Ranking antibody variants against a TNase-like domain-containing protein

The target is a TNase-like domain-containing protein: MLIAALASVLIASCYDGDTCTTSAGEKIRLACINTPEMRGKRADPVPAKAARDYLWSLVVGRQVSLRRITRDRYSRTVGELFLNGSNVQQQMVASGHAAIYWKYAHQCPWTR

The starting antibody Fv, numbered sequentially along each chain: VH: QVQLQESGPGLVKPSETLSLTCTVSGFSISENQLHWVRQAPGKGLEWLGVIEQGRRTEYNTPFTSRLTISVDTSKNQFSLKLSSVTAADTAVYYCAREDFSYLDHWGQGTLVTVSS VL: EIVLTQSPDFQSVTPKEKVTITCRASQSVLIDLHWYQQKPDQSPKLLIKHASALESGIPSRFSGSGSGTDFTLTINSLEAEDAATYYCQQSFNLPRTFGQGTKLEIK

Folding the sequences together gives this model.
Amino acid sequence: MLIAALASVLIASCYDGDTCTTSAGEKIRLACINTPEMRGKRADPVPAKAARDYLWSLVVGRQVSLRRITRDRYSRTVGELFLNGSNVQQQMVASGHAAIYWKYAHQCPWTR
Amino acid sequence: QVQLQESGPGLVKPSETLSLTCTVSGFSISENQLHWVRQAPGKGLEWLGVIEQGRRTEYNTPFTSRLTISVDTSKNQFSLKLSSVTAADTAVYYCAREDFSYLDHWGQGTLVTVSS
Amino acid sequence: EIVLTQSPDFQSVTPKEKVTITCRASQSVLIDLHWYQQKPDQSPKLLIKHASALESGIPSRFSGSGSGTDFTLTINSLEAEDAATYYCQQSFNLPRTFGQGTKLEIK
């Protein structure tokens, strides 16, 4: 058990395929992955919605383990979520909803 | 434009290793998920495995001991090696690119026959 | 492993008819279900992505519907060039799996 490295949080909602909010109001940006954008100039709404719905089905309403890595310039917690021992970010890539974000892949041992 | 093309020997002897290469153009292997799929004559499609952005591989369960997918980014190629082949491995082999879950571009396919 | 079962396996159809092909998943795949067309001696070609989104360049007579476990591909006014084998494919889990295929022939 990694007590010092992991915290248990309740996920209340997900905005898109890589961003969720905990019941305590903490915004979590899923580490080491990118998903299609929901809005903006480069939005791709069909795969973006699919990615969000997939992540929602995995984590929303559940207690998950969170490994906090850093904060980004938008004051979100950059971290990894784990559910029942499974790495949620890895599942997002395996399902095809996310791609590894190479710039930050070093933060996530599973990307090797 | 996006293209994938399979190449390799069309005939392989039983117990030897089937080796195929997929040459890609119009995109980078290191930024994409690339798959191998095969189809035995007169049969359906069978997923073999994926290489994720040129690094991580995942294989279909029956093939975990015999299948290797690898990449040569300098040649824009990724490859399939299937060891200890039998007649059951005779199929058309396709490489394909994933675009957010679905396979949007497929190679032409190459028939590999396993026969003495 | 998620098993996809298509119905029917084979159908002989008349041009201009409406054709319905079903795909049933052994567990929910949400909308992570895609449809491919394969004409004889050709590679598969993507038709429908994420259950219902039509791929660019695909004729509007093709449509898809469903979510969870039950999915349908519809061809609203069949044309002769639609003679092919149709496959559903799920991307919800690894391993990726395909349905067994539905072969359409023109009478």

All structures and outcomes here are computed predictions, not measurements.

1. Would heavy-chain R56S be a step backward for this binder? Yes, predicted binding worsens. In CDR-H2, R56 lies against target W110 and hydrogen-bonds to its backbone. Serine is probably too short to do the same, though the mutant cannot be placed reliably on the target. The starting design remains the current lead.

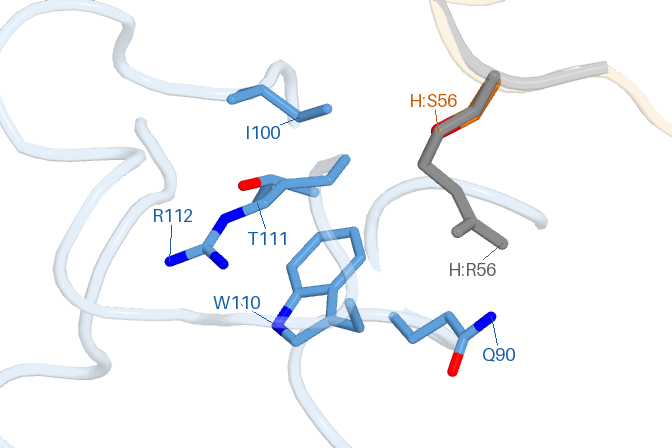
Heavy-chain R56S is overlaid on the earlier pose near target W110 and T111, with the old side chain gray, the new one orange and target residues blue. Only one of the repeated predictions is pictured each time, with dashes for its possible hydrogen bonds; some don't hold up in repeat predictions, and the text doesn't count them.

2. Is heavy-chain R56Y better, worse or a tie? Worse, by prediction. Tyrosine offers a ring that could meet target W110, but no dependable binding geometry emerges. With both a small and an aromatic replacement losing, arginine's reach or charge may matter more than bulk.

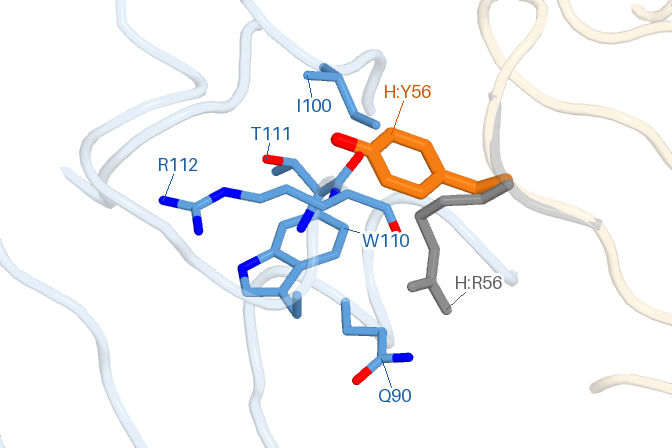
Heavy-chain R56Y is overlaid on the earlier pose near target Q90 and W110.

3. Is light-chain D32A affinity-enhancing, affinity-reducing or affinity-neutral? It is predicted to reduce affinity. This CDR-L1 aspartate hydrogen-bonds to target H97, which alanine's methyl group cannot do. That is a plausible cause, although the mutant's placement is uncertain.

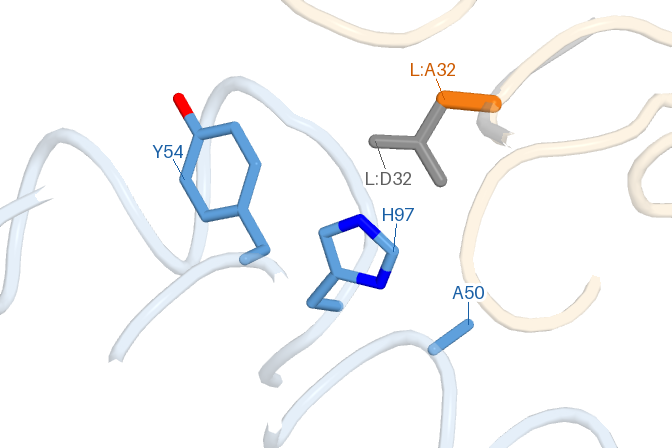
Light-chain D32A is overlaid on the earlier pose beside target A50, Y54 and H97.

4. Does heavy-chain S30T/E52P help, hurt or make no difference? It helps predicted binding and becomes the current lead. T30 in CDR-H1 keeps serine's backbone hydrogen bond to target W102, and P52 in CDR-H2 rests against target V93 as glutamate did. Elsewhere, heavy-chain Q33 gains a hydrogen bond to the backbone of target V93, and light-chain R96 to that of target S95. The loops may be seated better, but neither substitution can be credited alone.

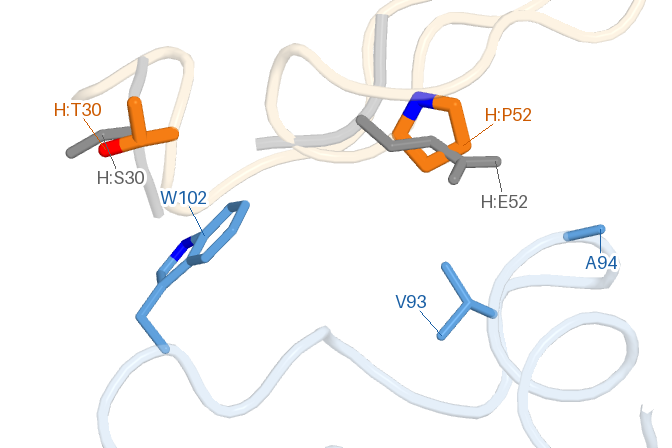
Heavy-chain S30T/E52P is shown with target V93, A94 and W102.

5. Would heavy-chain Q33Y/E98G set the binder back? Yes, predicted binding is far worse. Q33 in CDR-H1 hydrogen-bonds to the backbone of target V93 and A98, while E98 in CDR-H3 only grazes target S95 and G96. Tyrosine could crowd the site and glycine could loosen its loop, but without a trustworthy model of the complex both remain guesses.

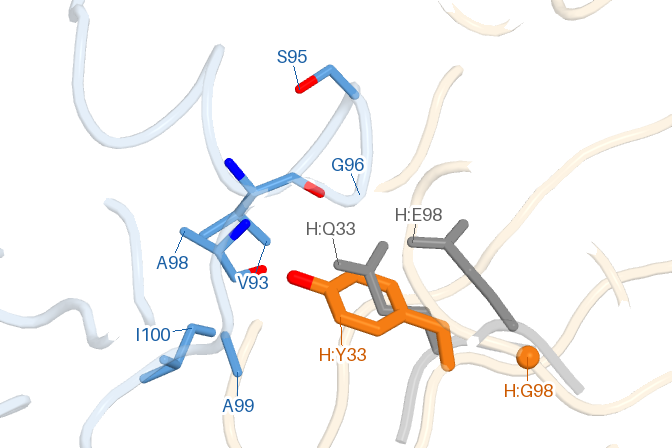
Heavy-chain Q33Y/E98G is overlaid on the earlier pose near target V93, S95, G96 and A98.

6. Better, worse or level: where does heavy-chain Q33N/light-chain L30I fall? It is computed to be worse. Asparagine shortens the amide side chain that reaches the backbone of target V93 and A98. Isoleucine moves the branch point of the CDR-L1 residue lying against target D53. Both changes are conservative, yet the mutant has no well-defined pose, and their effects cannot be separated.

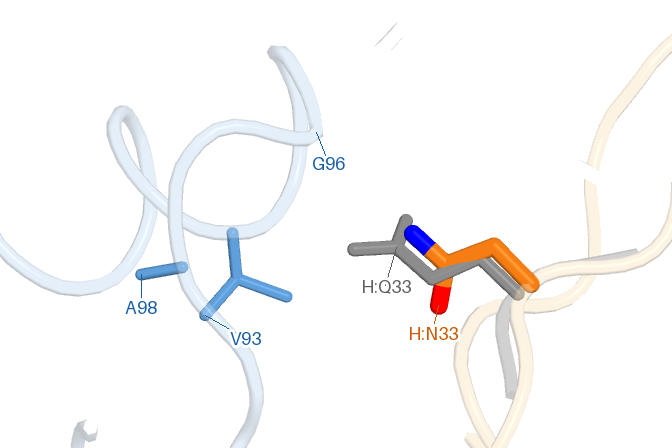
Heavy-chain Q33N is shown with target V93, G96 and A98.

7. Does heavy-chain D99R raise affinity, lower it or leave it alone? It raises predicted affinity and joins the current lead. Neither residue at this CDR-H3 position holds a lasting contact with the target. Next door, heavy-chain F100 leaves target H97 and A98 and meets target P47, while light-chain A53 loses target V46. The charge reversal may act through loop shape or electrostatics, but the contacts do not clearly explain the gain.

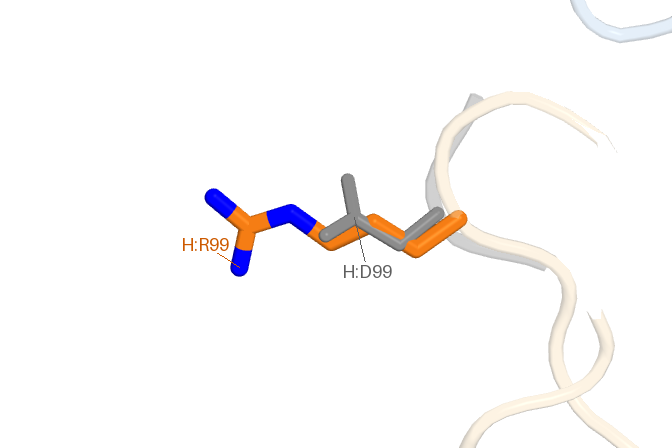
Heavy-chain D99R is shown with no target residue close enough to draw.

8. Is light-chain F92E helpful, harmful or neutral? Very harmful, in the prediction. F92 in CDR-L3 sits against target Y54 and bonds to it through its own backbone. Glutamate still touches that tyrosine and hydrogen-bonds to both it and target Q91. However, the pose shifts, and heavy-chain T30, Q33 and R55 lose their hydrogen bonds to target W102, V93 and T111, respectively. The new polar contacts seem to cost the fit elsewhere.

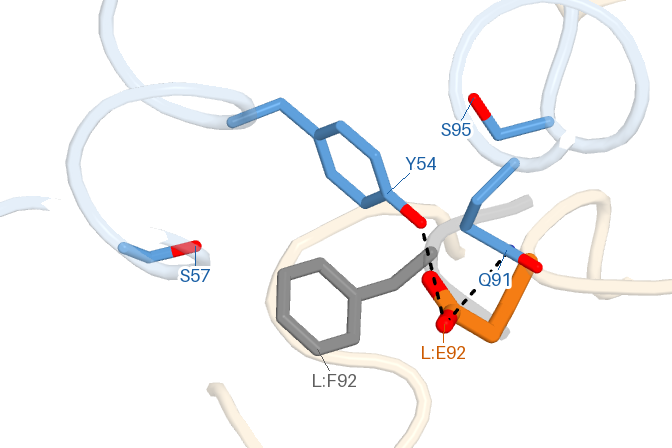
Light-chain F92E is shown with target Y54, S57, Q91 and S95.

9. Would light-chain D32F be a step backward? Yes, predicted binding worsens greatly. Phenylalanine cannot replace aspartate's hydrogen bond to target H97, and the modelled complex is unreliable. Since alanine also loses, the polar group probably matters here, and the ring may add crowding.

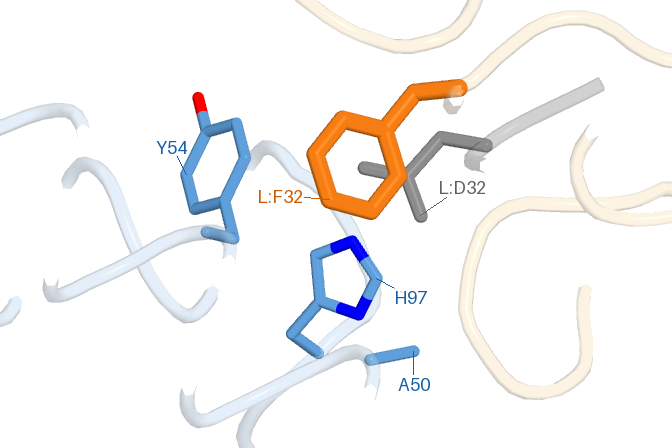
Light-chain D32F is shown with target A50, Y54 and H97.

10. Does heavy-chain R55Y/R56L come out better, worse or tied? The prediction is worse. Among these CDR-H2 residues, R55 contacts target W102 and bonds to the backbone of target T111, while R56 contacts target W110 and bonds to its backbone. The tyrosine instead lies against target I100, W102 and R112, and the leucine against target Q90. Light-chain F92 also loses its hydrogen bond to target Y54. Despite some gains elsewhere, the new packing apparently does not repay the lost bonds and charges.

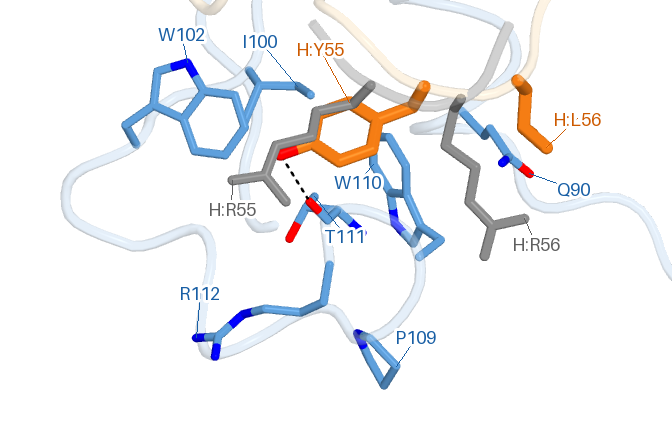
Heavy-chain R55Y/R56L is shown with target Q90, I100, W102, W110, T111 and R112.

11. Should heavy-chain Y102F/light-chain L30V enhance, reduce or preserve affinity? It is expected to reduce it. Heavy-chain position 102, in CDR-H3, has no persistent target contact with or without its hydroxyl. Light-chain L30 rests against target D53, whereas the shorter valine only brushes target D53 and S57. Lost reach is plausible, but an indirect effect of the missing hydroxyl cannot be excluded.

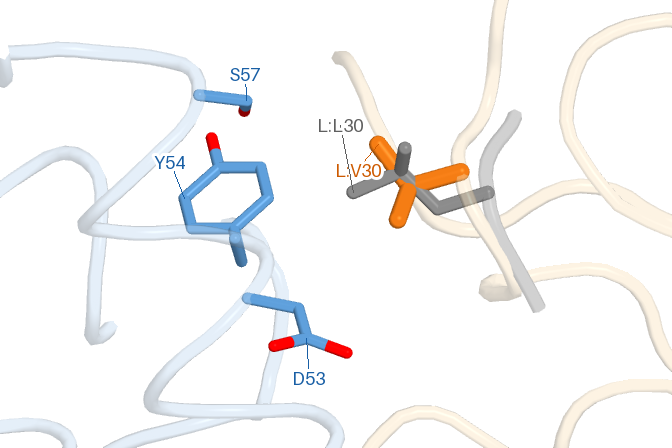
Light-chain L30V is shown with target D53, Y54 and S57.

12. Does heavy-chain Q33S help, hurt or change nothing? It helps modelled binding and is carried forward. Serine gives up glutamine's hydrogen bonds to the backbone of target V93 and A98 and makes no consistent contact of its own. Heavy-chain S101 also loses its bond to the backbone of target S95. These losses do not explain the improvement; perhaps a small residue simply fits with less strain.

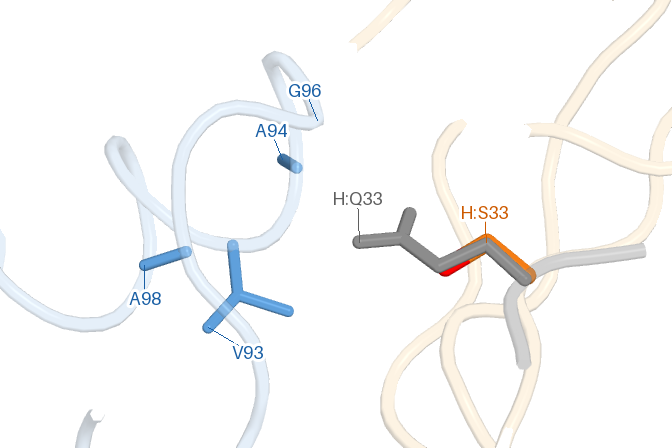
Heavy-chain Q33S is shown with target V93, A94, G96 and A98.

13. Would heavy-chain E98D lose ground? Yes, predicted binding weakens. In the current lead, E98 hydrogen-bonds to the backbone of target G96. Aspartate keeps the charge but is a methylene shorter and hardly reaches that glycine, suggesting that charge alone is not enough.

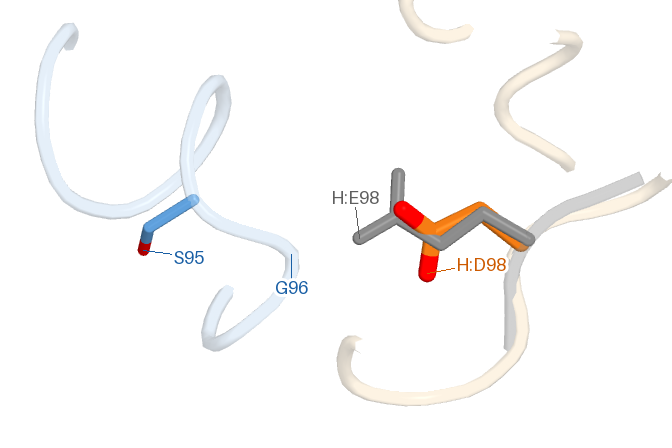
Heavy-chain E98D is shown with target S95 and G96.

14. Is heavy-chain Q53V/F100Y a win, a loss or a tie? A predicted loss. Q53 in CDR-H2 lies along target A99 and I100 and bonds to the latter's backbone, and valine keeps none of this. Heavy-chain P52 also loses target V93, and heavy-chain R55 loses target I100 and W102. In CDR-H3, tyrosine meets target P36 and P47 just as phenylalanine does. The contacts point toward Q53V, though it is not tested alone.

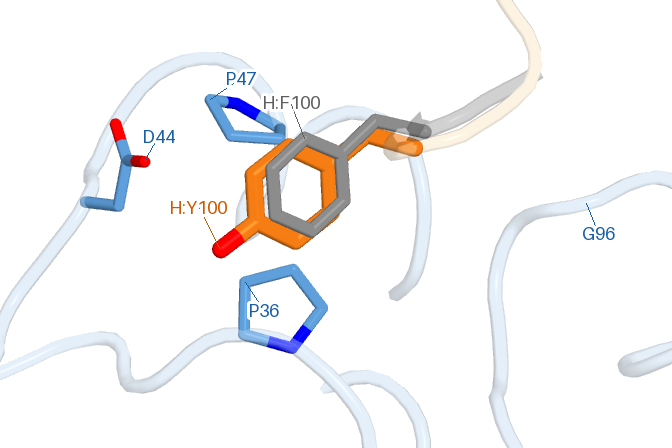
Heavy-chain F100Y is shown with target P36, D44, P47 and G96.

15. Is heavy-chain E98L affinity-enhancing, affinity-reducing or neutral? Affinity-reducing, as computed. Leucine touches target G96 but cannot make glutamate's hydrogen bond to it. Heavy-chain S101 loses its hold on the same glycine, and light-chain R96 its packing against target S95. Together with E98D, this suggests a need for both length and a polar tip.

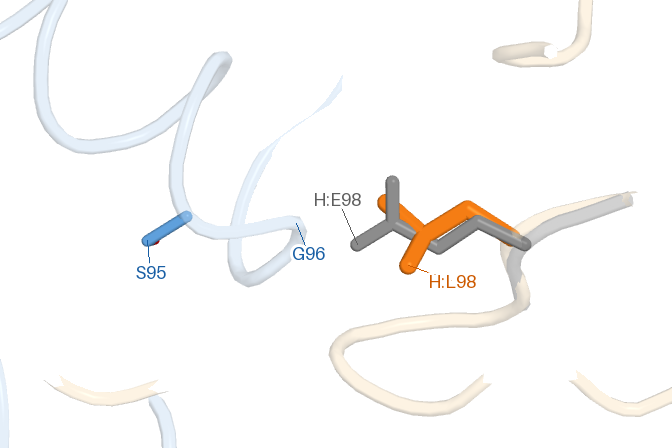
Heavy-chain E98L is shown with target S95 and G96.

16. Does heavy-chain P52E/light-chain I31V help, hurt or do neither? It helps predicted binding and becomes the current lead. The restored glutamate keeps proline's contact with target V93, and valine in CDR-L1 keeps isoleucine's with target A50. Heavy-chain T30 now nestles against target W102, heavy-chain S101 regains its bond to target S95, and light-chain L30 moves from target D53 to Y54. In exchange, heavy-chain R55 loses target I100, and light-chain R96 its bond to target S95. A subtle reseating may be responsible, with neither substitution isolated.

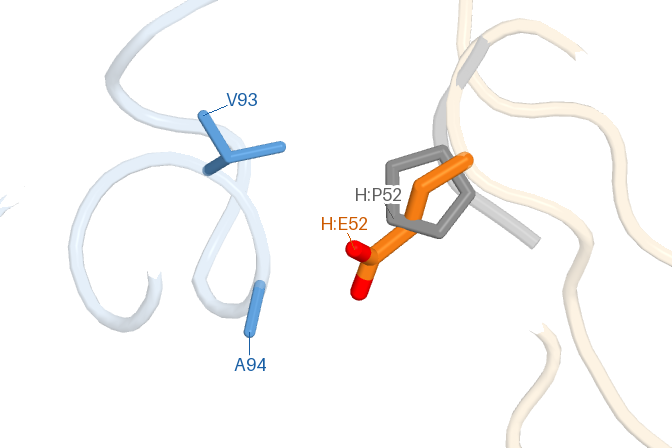
Heavy-chain P52E is shown with target V93 and A94.

17. Would heavy-chain R56Q/light-chain S91Y be a step backward? Yes, a large one in the prediction. In the current lead, heavy-chain R56 only skims target Q90, and light-chain S91 in CDR-L3 just reaches target S95. Tyrosine may be too large for the space, and every mutant replacing this arginine ranks lower. With no reliable structure for the mutant, the blame cannot be divided.

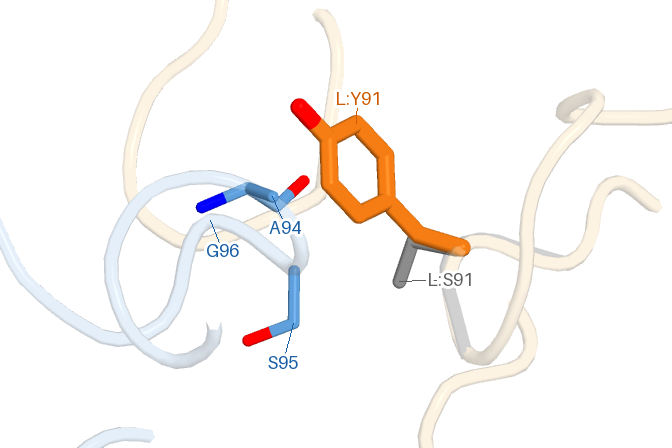
Light-chain S91Y is overlaid on the earlier pose near target A94, S95 and G96.

The best design overall is mutant 16, which differs from the start by heavy-chain S30T/Q33S/D99R and light-chain I31V. It is predicted to bind far better than the start, with a confidently modelled interface.

Its sequence is: VH: QVQLQESGPGLVKPSETLSLTCTVSGFSITENSLHWVRQAPGKGLEWLGVIEQGRRTEYNTPFTSRLTISVDTSKNQFSLKLSSVTAADTAVYYCARERFSYLDHWGQGTLVTVSS VL: EIVLTQSPDFQSVTPKEKVTITCRASQSVLVDLHWYQQKPDQSPKLLIKHASALESGIPSRFSGSGSGTDFTLTINSLEAEDAATYYCQQSFNLPRTFGQGTKLEIK

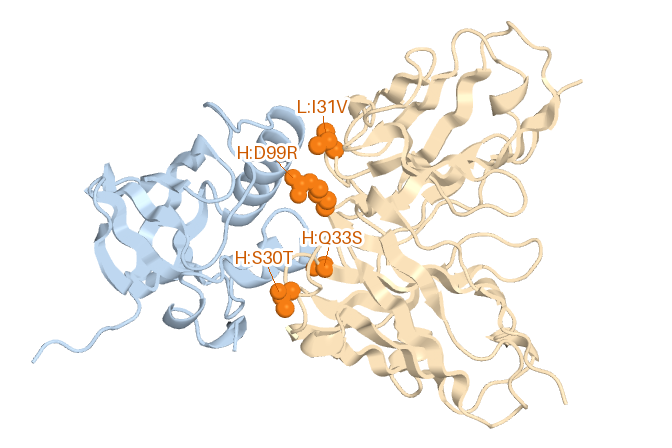
The final complex is shown with the target pale blue, the binder pale orange and side chains that differ from the start as orange spheres.

The predictions favor a binder that hydrogen-bonds to this target's exposed backbone and covers the nonpolar side chains nearby. In the heavy chain, that means long polar residues: Q53 reaching target I100, R55 reaching target T111, and glutamate at 98 near target G96. Heavy-chain S101 bonds to target S95 and G96, heavy-chain T30 meets target W102, and the ring of heavy-chain F100 covers target P36 and P47. A small serine at heavy-chain 33 and arginines at heavy-chain 56 and 99 are also preferred, despite little direct contact in the final model.

In the light chain, the predictions favor D32 for bonding to target H97, and nonpolar L30 and F92 against target Y54. Light-chain V31, H50 and A53 cover the target helix from V46 to A50, while light-chain R96 bonds to the backbone of target A94.

They argue against nonpolar residues at light-chain 32, glutamate at light-chain 92, shorter or nonpolar residues at heavy-chain 98, and replacing heavy-chain R56. Tyrosine at heavy-chain 33 or light-chain 91 also looks risky, though each appears only alongside another substitution.